Scientist: The target is a bacterial phasin family protein, or possibly one domain of it.

Its sequence is: MATPNPSEAELAFNNEVLECASYYQISSSAIANMNAPQMQAVGDRLLNSSKQAVSLAQQYQSKEDVESKLSEIKEKQLASLPNSKSLGSLMGKYKVSCKTLLAAPQKRLDYWIMATM

The starting minibinder, 85 residues long, is: NPNLTPEEREALALGEKVLKAIKAGKVEILSVSVVKGVVSYIVRIDGERYVIISNGYLAKFFDDDDFELYVIPIELAKEMIKALQ

Here is the predicted structure of the unmutated complex.
Amino acid sequence: MATPNPSEAELAFNNEVLECASYYQISSSAIANMNAPQMQAVGDRLLNSSKQAVSLAQQYQSKEDVESKLSEIKEKQLASLPNSKSLGSLMGKYKVSCKTLLAAPQKRLDYWIMATM
Amino acid sequence: NPNLTPEEREALALGEKVLKAIKAGKVEILSVSVVKGVVSYIVRIDGERYVIISNGYLAKFFDDDDFELYVIPIELAKEMIKALQ
């Protein structure tokens, strides 16, 4: 169950986590639209990473707040693309940072605890 | 072409480099698939993996989950696939 009053650090962490969830969903959809079975494992990993990110965010915010924030972020990320097939700007911004975040989420939360003190 | 975005220029430059390597025979074909009229190749060029798809996608892999995805003209993708066949 989510905490009833997430801290400033937890909200900042969740914003980054949900930016990653959205990036992974958009990337997974782009892979699926290729209709290339050799890429299915890549798409499946991206989708699983999105589910992992959503699960992390739900530790601190309700399912409803997470879904609302994720939808807002996804709308902004899609609007930032020059076209629906071109992901370069999102990949440049999120690929490495999101991999790092998901590999050590507590380390990233600790950063926000310190940054918001 | 001065009307291309930086991303489109990068995609074309990579696509032309990959096509040149294919024509020079500097490619190892790792996999091929044909599903619903879409032809897809996975190749290795200079130790790097690429995915070439007839509907205009080109991917460059640095690791299994570390890649760049490019959109290229369909004619360029088809030319690459013709050269691989």

What site does it face?

Colleague: A mostly helical surface, where the target's hydrophobic Met34, Met39, Val42, Leu46 and Met91 are joined by polar Gln38 and positively charged Arg45, Lys85, Lys95 and Lys99. The binder meets it mainly with strands and loops. All structures and binding changes here are computed predictions, not laboratory measurements.

Scientist: With the starting binder as the template, what does Phe61→Tyr in strand 4 do?

Colleague: It is predicted to be tolerated, with no gain, so the template stays. Phenylalanine rests against the target's Met39 and Val42. Tyrosine keeps only Val42, and its added hydroxyl appears to offer no advantage.

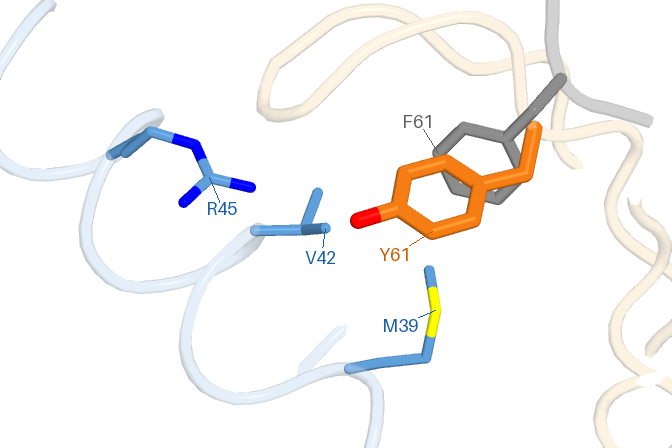
Phe61→Tyr near target Met39, Val42 and Arg45, with the old side chain gray, the new one orange and target residues blue. In every panel, a dashed line is a polar contact in that particular model; the text goes by what most predictions agree on, which may be fewer bonds.

Scientist: What about Glu7→Val in helix 1 with Val51→Trp in strand 3?

Colleague: Predicted binding is weaker. In the template, binder Glu7 only grazes the target, while Val51 sits against target Met39. Tryptophan may be too bulky there, but the variant cannot be placed reliably, and neither mutation is tested alone.

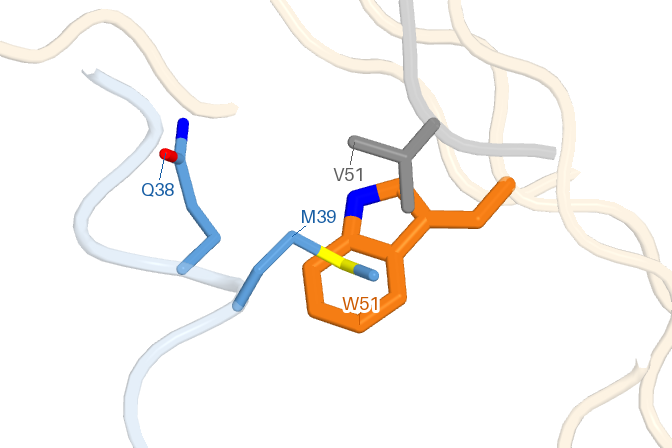
Val51→Trp beside target Gln38 and Met39.

Scientist: And Asp66→Trp, in strand 5?

Colleague: That is predicted to diminish binding. Aspartate forms a salt bridge with target Lys95, which a large neutral ring cannot reproduce. The new binding geometry is uncertain, so added bulk, lost charge or both could be responsible.

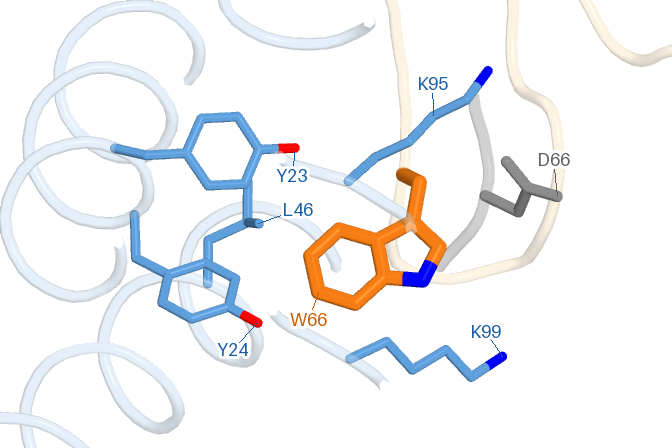
Asp66→Trp among target Tyr23, Tyr24, Leu46, Lys95 and Lys99.

Scientist: How does Asp66→Leu fare, together with Val35→Leu in strand 1?

Colleague: It scores about level with the template and is not kept. Binder Leu35 touches target Pro37 as valine does. Leu66 lies against target Lys95 without the salt bridge, while binder Asp63 gains one with target Lys99. The Asp66 charge therefore seems dispensable, at least in this setting.

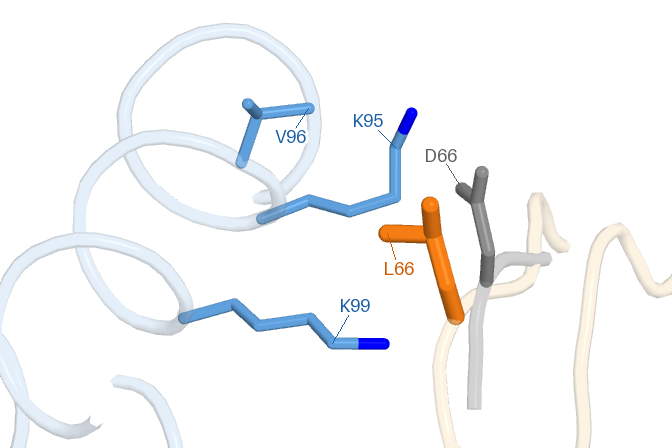
Asp66→Leu with target Lys95, Val96 and Lys99.

Scientist: What happens with Phe67→Gln, in strand 5?

Colleague: Predicted affinity falls. Phenylalanine nestles among the target's Val42, Leu46 and Met91, and also makes a backbone hydrogen bond to target Lys95. The variant has no dependable modelled position, but a polar amide is probably a poor replacement for a ring covering that hydrophobic patch.

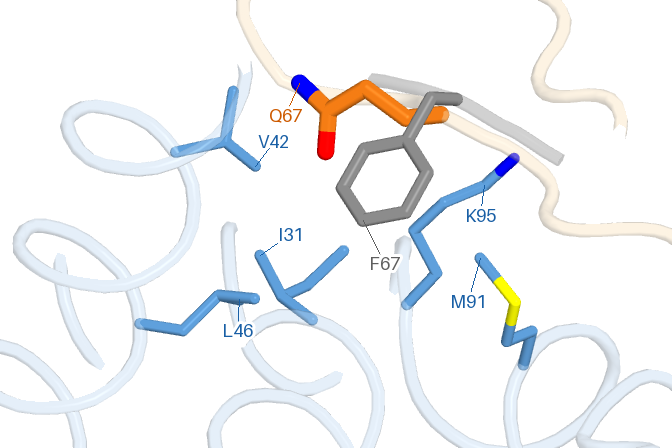
Phe67→Gln laid onto the template's pose, with target Ile31, Val42, Leu46, Met91 and Lys95.

Scientist: Suppose Tyr57→Arg in strand 4 accompanies Val71→Phe in strand 5.

Colleague: The pair is predicted to be damaging. Both original residues touch target Lys85, and the tyrosine also meets target Met34. Arginine might be repelled by the lysine, or phenylalanine might crowd it. Without a trustworthy pose or separate variants, these remain guesses.

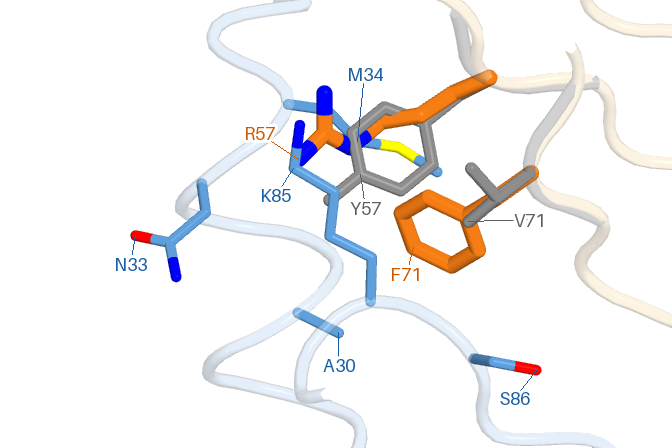
Tyr57→Arg and Val71→Phe laid onto the template's pose, near target Met34, Lys85 and Ser86.

Scientist: What of Asp64→Ala in a loop, with Asp66→Glu?

Colleague: This variant scores below the template. Binder Asp64 makes a backbone hydrogen bond to target Arg45, and Asp66 pairs with target Lys95. Alanine and glutamate could in principle preserve both interactions, and the new arrangement is unresolved, so the contacts do not explain the loss.

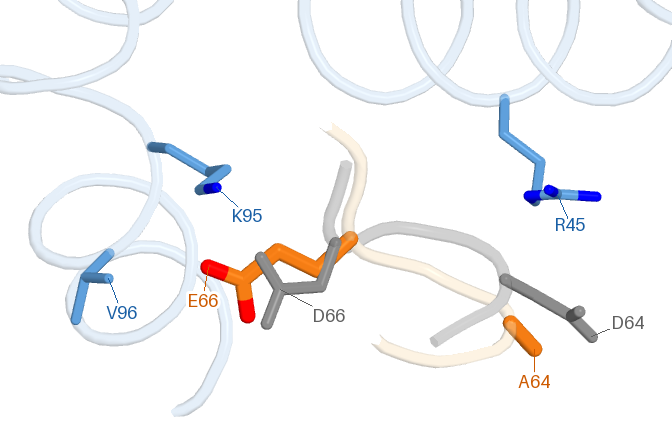
Asp64→Ala and Asp66→Glu laid onto the template's pose, with target Arg45, Lys95 and Val96.

Scientist: And Tyr57→Phe with Asp65→Glu, in strand 5?

Colleague: Predicted binding is essentially unchanged, and the starting design remains the template. Phe57 retains target Met34 but loses target Lys85. Glu65 gives up aspartate's salt bridge to target Lys99 and only brushes it. Neither lost contact looks essential.

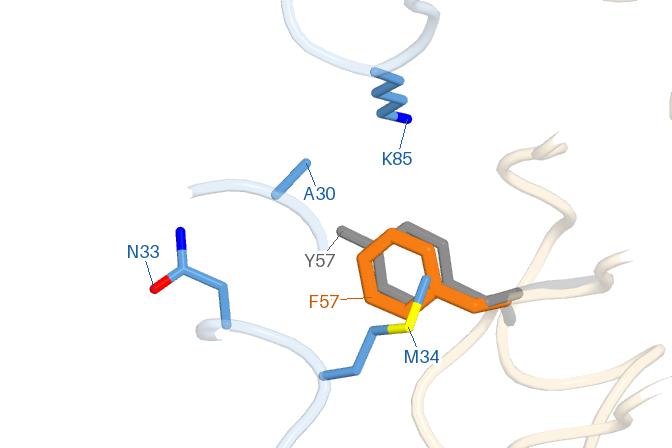
Tyr57→Phe near target Ala30, Asn33, Met34 and Lys85.

Scientist: What does the loop mutation Asn55→Thr do alongside Asp65→Gly?

Colleague: Together they are predicted to boost binding, and this becomes the template. Thr55 loses asparagine's hydrogen bond to the backbone of target Met34. Gly65 exchanges the salt bridge with target Lys99 for a backbone hydrogen bond to target Arg45. The binder shifts, and its Glu7 now pairs with target Lys95, though some packing elsewhere is lost. Glycine's flexibility may allow the new fit, but either mutation could be responsible.

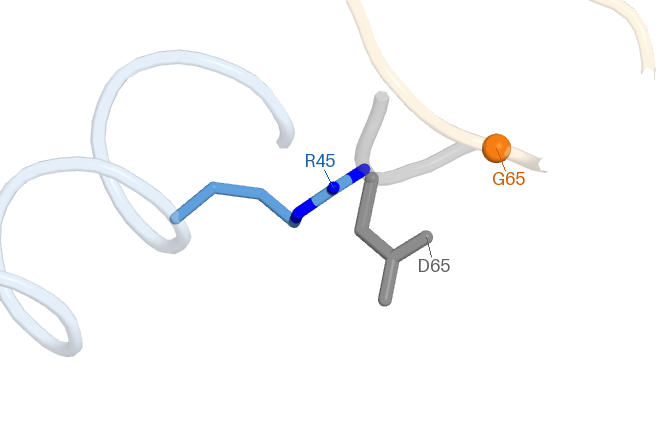
Asp65→Gly at target Arg45, with the old binder laid onto the new pose.

Scientist: On that template, what about Ile42→Leu in strand 2?

Colleague: Predicted affinity rises, and leucine is carried forward. Both isomers lie against target Gln38, but with leucine that glutamine also gains a hydrogen bond from binder Ser33, a backbone hydrogen bond with Ser40 and contact with Val51. Binder Glu7 loses its salt bridge. Moving the side chain's branch farther from the backbone plausibly lets the strands settle around the glutamine.

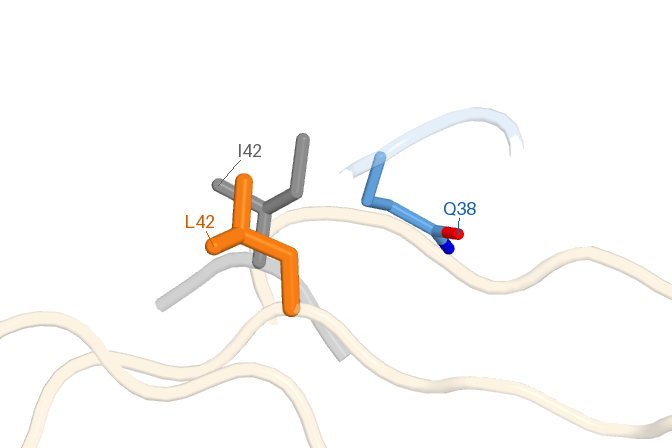
Ile42→Leu beside target Gln38.

Scientist: How do Tyr57→His and Phe61→Tyr behave together?

Colleague: They are predicted to diminish binding. His57 keeps target Met34 but not Lys85. Tyr61 keeps target Val42 and trades Met39 for a hydrogen bond to the backbone of target Gln38. Meanwhile, binder Ser40 loses its backbone bond and Asp66 its salt bridge. Tyr61 alone looks neutral on the starting template, which casts suspicion on histidine, but the background now differs.

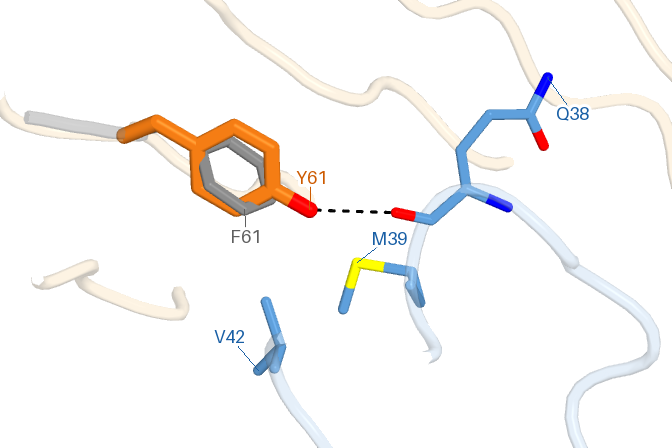
Phe61→Tyr near target Gln38, Met39 and Val42, with the old binder laid onto the new pose.

Scientist: What about Ser40→Gln, in strand 2?

Colleague: Predicted binding is far weaker. Serine holds target Gln38 through both backbone and side-chain hydrogen bonds. Glutamine merely leans on target Ala36 and Gln38. Binder Ser33 loses its hydrogen bond too, and both it and Val35 leave target Pro37. The longer side chain seems to disrupt a closely fitted polar network.

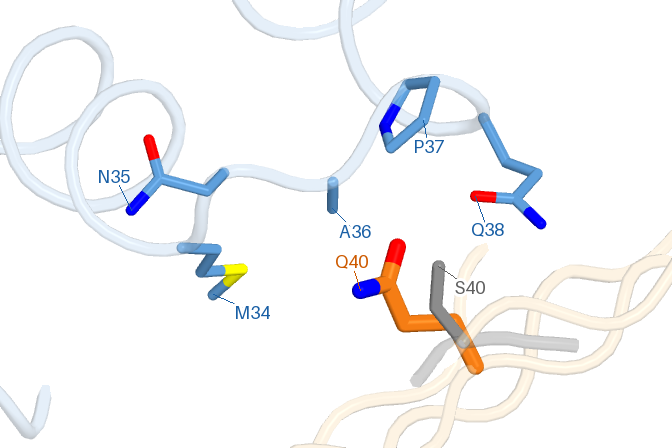
Ser40→Gln along the target stretch from Met34 to Gln38.

Scientist: And Leu42→Ala, Phe61→Asn and, in strand 5, Leu69→Lys?

Colleague: The combination scores below the template. Ala42 still reaches target Gln38, but Asn61 has no lasting contact where phenylalanine covers target Met39 and Val42. Lys69 keeps target Met34 and swaps Met91 for Leu87. Putting polar groups against this hydrophobic surface is a likely cost, though the three effects cannot be separated.

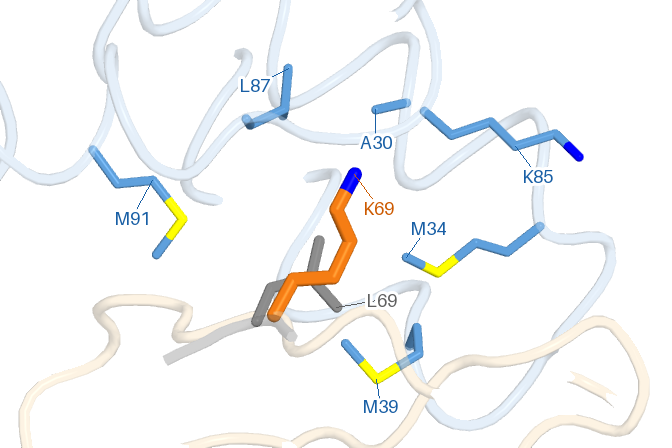
Leu69→Lys among target Met34, Met39, Leu87 and Met91.

Scientist: What follows from Ser33→Ala in strand 1, with Phe67→Tyr and Glu68→Asn in strand 5?

Colleague: The set is predicted to be tolerated without improving on the template, which stays. Ala33 keeps target Pro37 but loses the hydrogen bond to target Gln38. Tyr67 retains target Val42 and the backbone bond to Lys95, while losing Leu46 and Met91. Asn68 replaces a salt bridge to target Lys95 with a hydrogen bond. An aromatic ring at binder position 67 may preserve enough packing where glutamine does not.

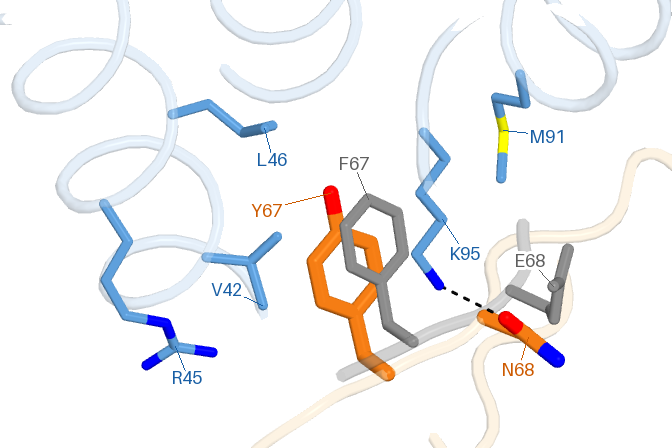
Phe67→Tyr and Glu68→Asn with target Val42, Arg45, Leu46, Met91 and Lys95.

Scientist: How about Ser31→Asn in strand 1, with Ser40→Trp and Val51→Phe?

Colleague: Predicted affinity falls sharply. All three original residues lie by target Gln38: Ser31 skims it, Ser40 hydrogen-bonds to it, and Val51 touches both it and target Met39. No reliable complex emerges for the variant. Two large rings could overfill this region, and tryptophan also removes serine's hydroxyl.

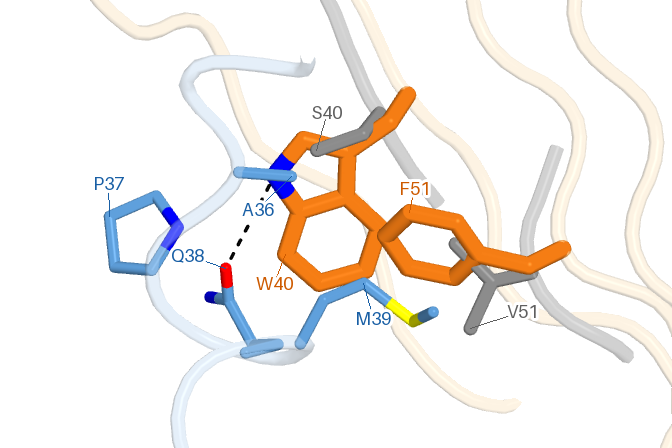
Ser40→Trp and Val51→Phe near target Ala36, Pro37, Gln38 and Met39.

Scientist: And Ser40→Lys with Leu42→Arg?

Colleague: That is predicted to be severely damaging. Lys40 touches target Gln38 and bonds to its backbone in place of serine's interactions, while Arg42 loses leucine's hold on that residue. The binder shifts, giving up some contacts with target Asn35 and Pro37. Long, positive side chains probably fit poorly here, especially on a site already rich in positive charge.

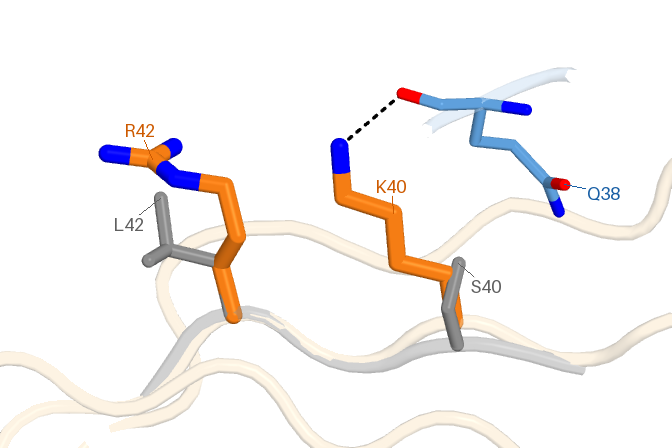
Ser40→Lys and Leu42→Arg at target Gln38, with the old binder laid onto the new pose.

Scientist: What does Ser40→Phe do alone?

Colleague: Predicted binding is weaker. The ring finds the target's Met34, Ala36 and Met39, but serine's hydrogen bonds to target Gln38 vanish. The pose moves, and binder Ser33 and Val35 lose target Pro37. Hydrophobic contact may partly compensate, which would explain a smaller penalty than glutamine's.

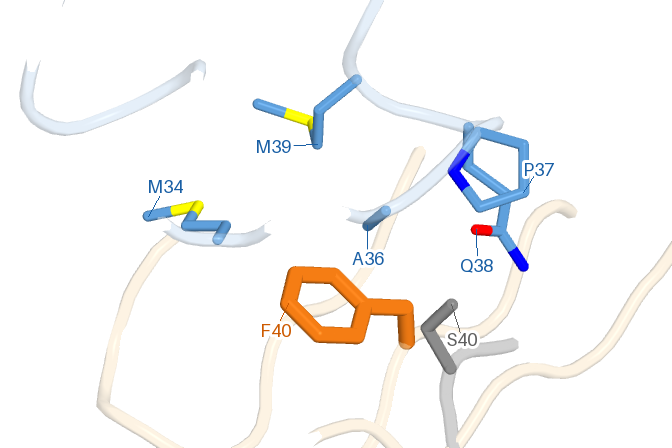
Ser40→Phe with target Met34, Ala36, Pro37, Gln38 and Met39.

Scientist: What about Val32→Arg in strand 1, Phe61→Leu, and Ile74→Asp in helix 2?

Colleague: They are predicted to be advantageous, and all three are kept. Asp74 forms a salt bridge with target Lys85, where isoleucine makes no consistent contact. Arg32, like valine, hardly reaches target Gln38, and Leu61 meets target Met39 and Val42 more lightly than phenylalanine. Binder Asp64 gains a backbone bond to target Arg45, while Glu68 loses its bridge to target Lys95. The new charge pair is an appealing explanation, but no variant isolates it.

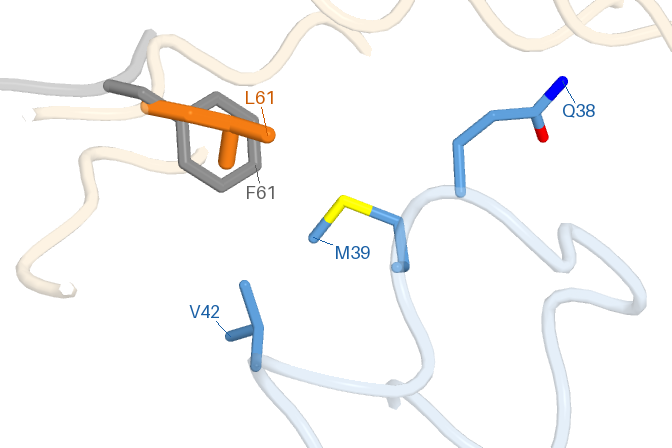
Phe61→Leu near target Gln38, Met39 and Val42.

Scientist: Which design comes out best overall?

Colleague: That one, carrying Val32→Arg, Ile42→Leu, Asn55→Thr, Phe61→Leu, Asp65→Gly and Ile74→Asp. Its predicted binding is far stronger than the starting design's, and its interface is modelled with confidence.

Its sequence is: NPNLTPEEREALALGEKVLKAIKAGKVEILSRSVVKGVVSYLVRIDGERYVIISTGYLAKLFDDGDFELYVIPDELAKEMIKALQ

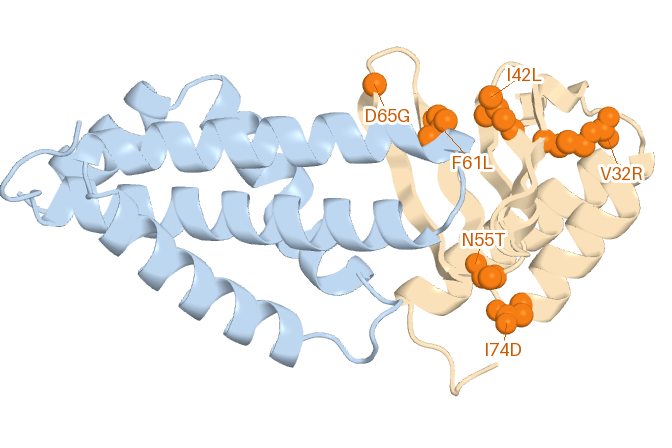
The whole final complex, with the target pale blue, the binder pale orange and side chains that differ from the start as orange spheres.

Scientist: So what does this target want from a binder?

Colleague: The predictions favor a close fit around target Gln38, with a small hydrogen-bonding serine at binder position 40, leucine at 42 and a compact valine at 51. They also favor hydrophobic cover: an aromatic residue at binder position 67 for the target's Val42, Leu46 and Met91, and binder Ile53, Tyr57 and Leu69 around target Met34. Binder position 61 need not be aromatic.

Around that core, the best design sets Asp66 and Asp74 against target Lys95 and Lys85, and carries Thr55 with Gly65, although several individual salt bridges appear expendable. The predictions argue against polar replacements such as glutamine at binder position 67 and against tryptophan at 66. Less certainly, because those mutations come in combinations, they disfavor large rings at 51 and positive charges at 42, 57 and 69. Above all, they disfavor replacing binder Ser40 with a long or bulky side chain.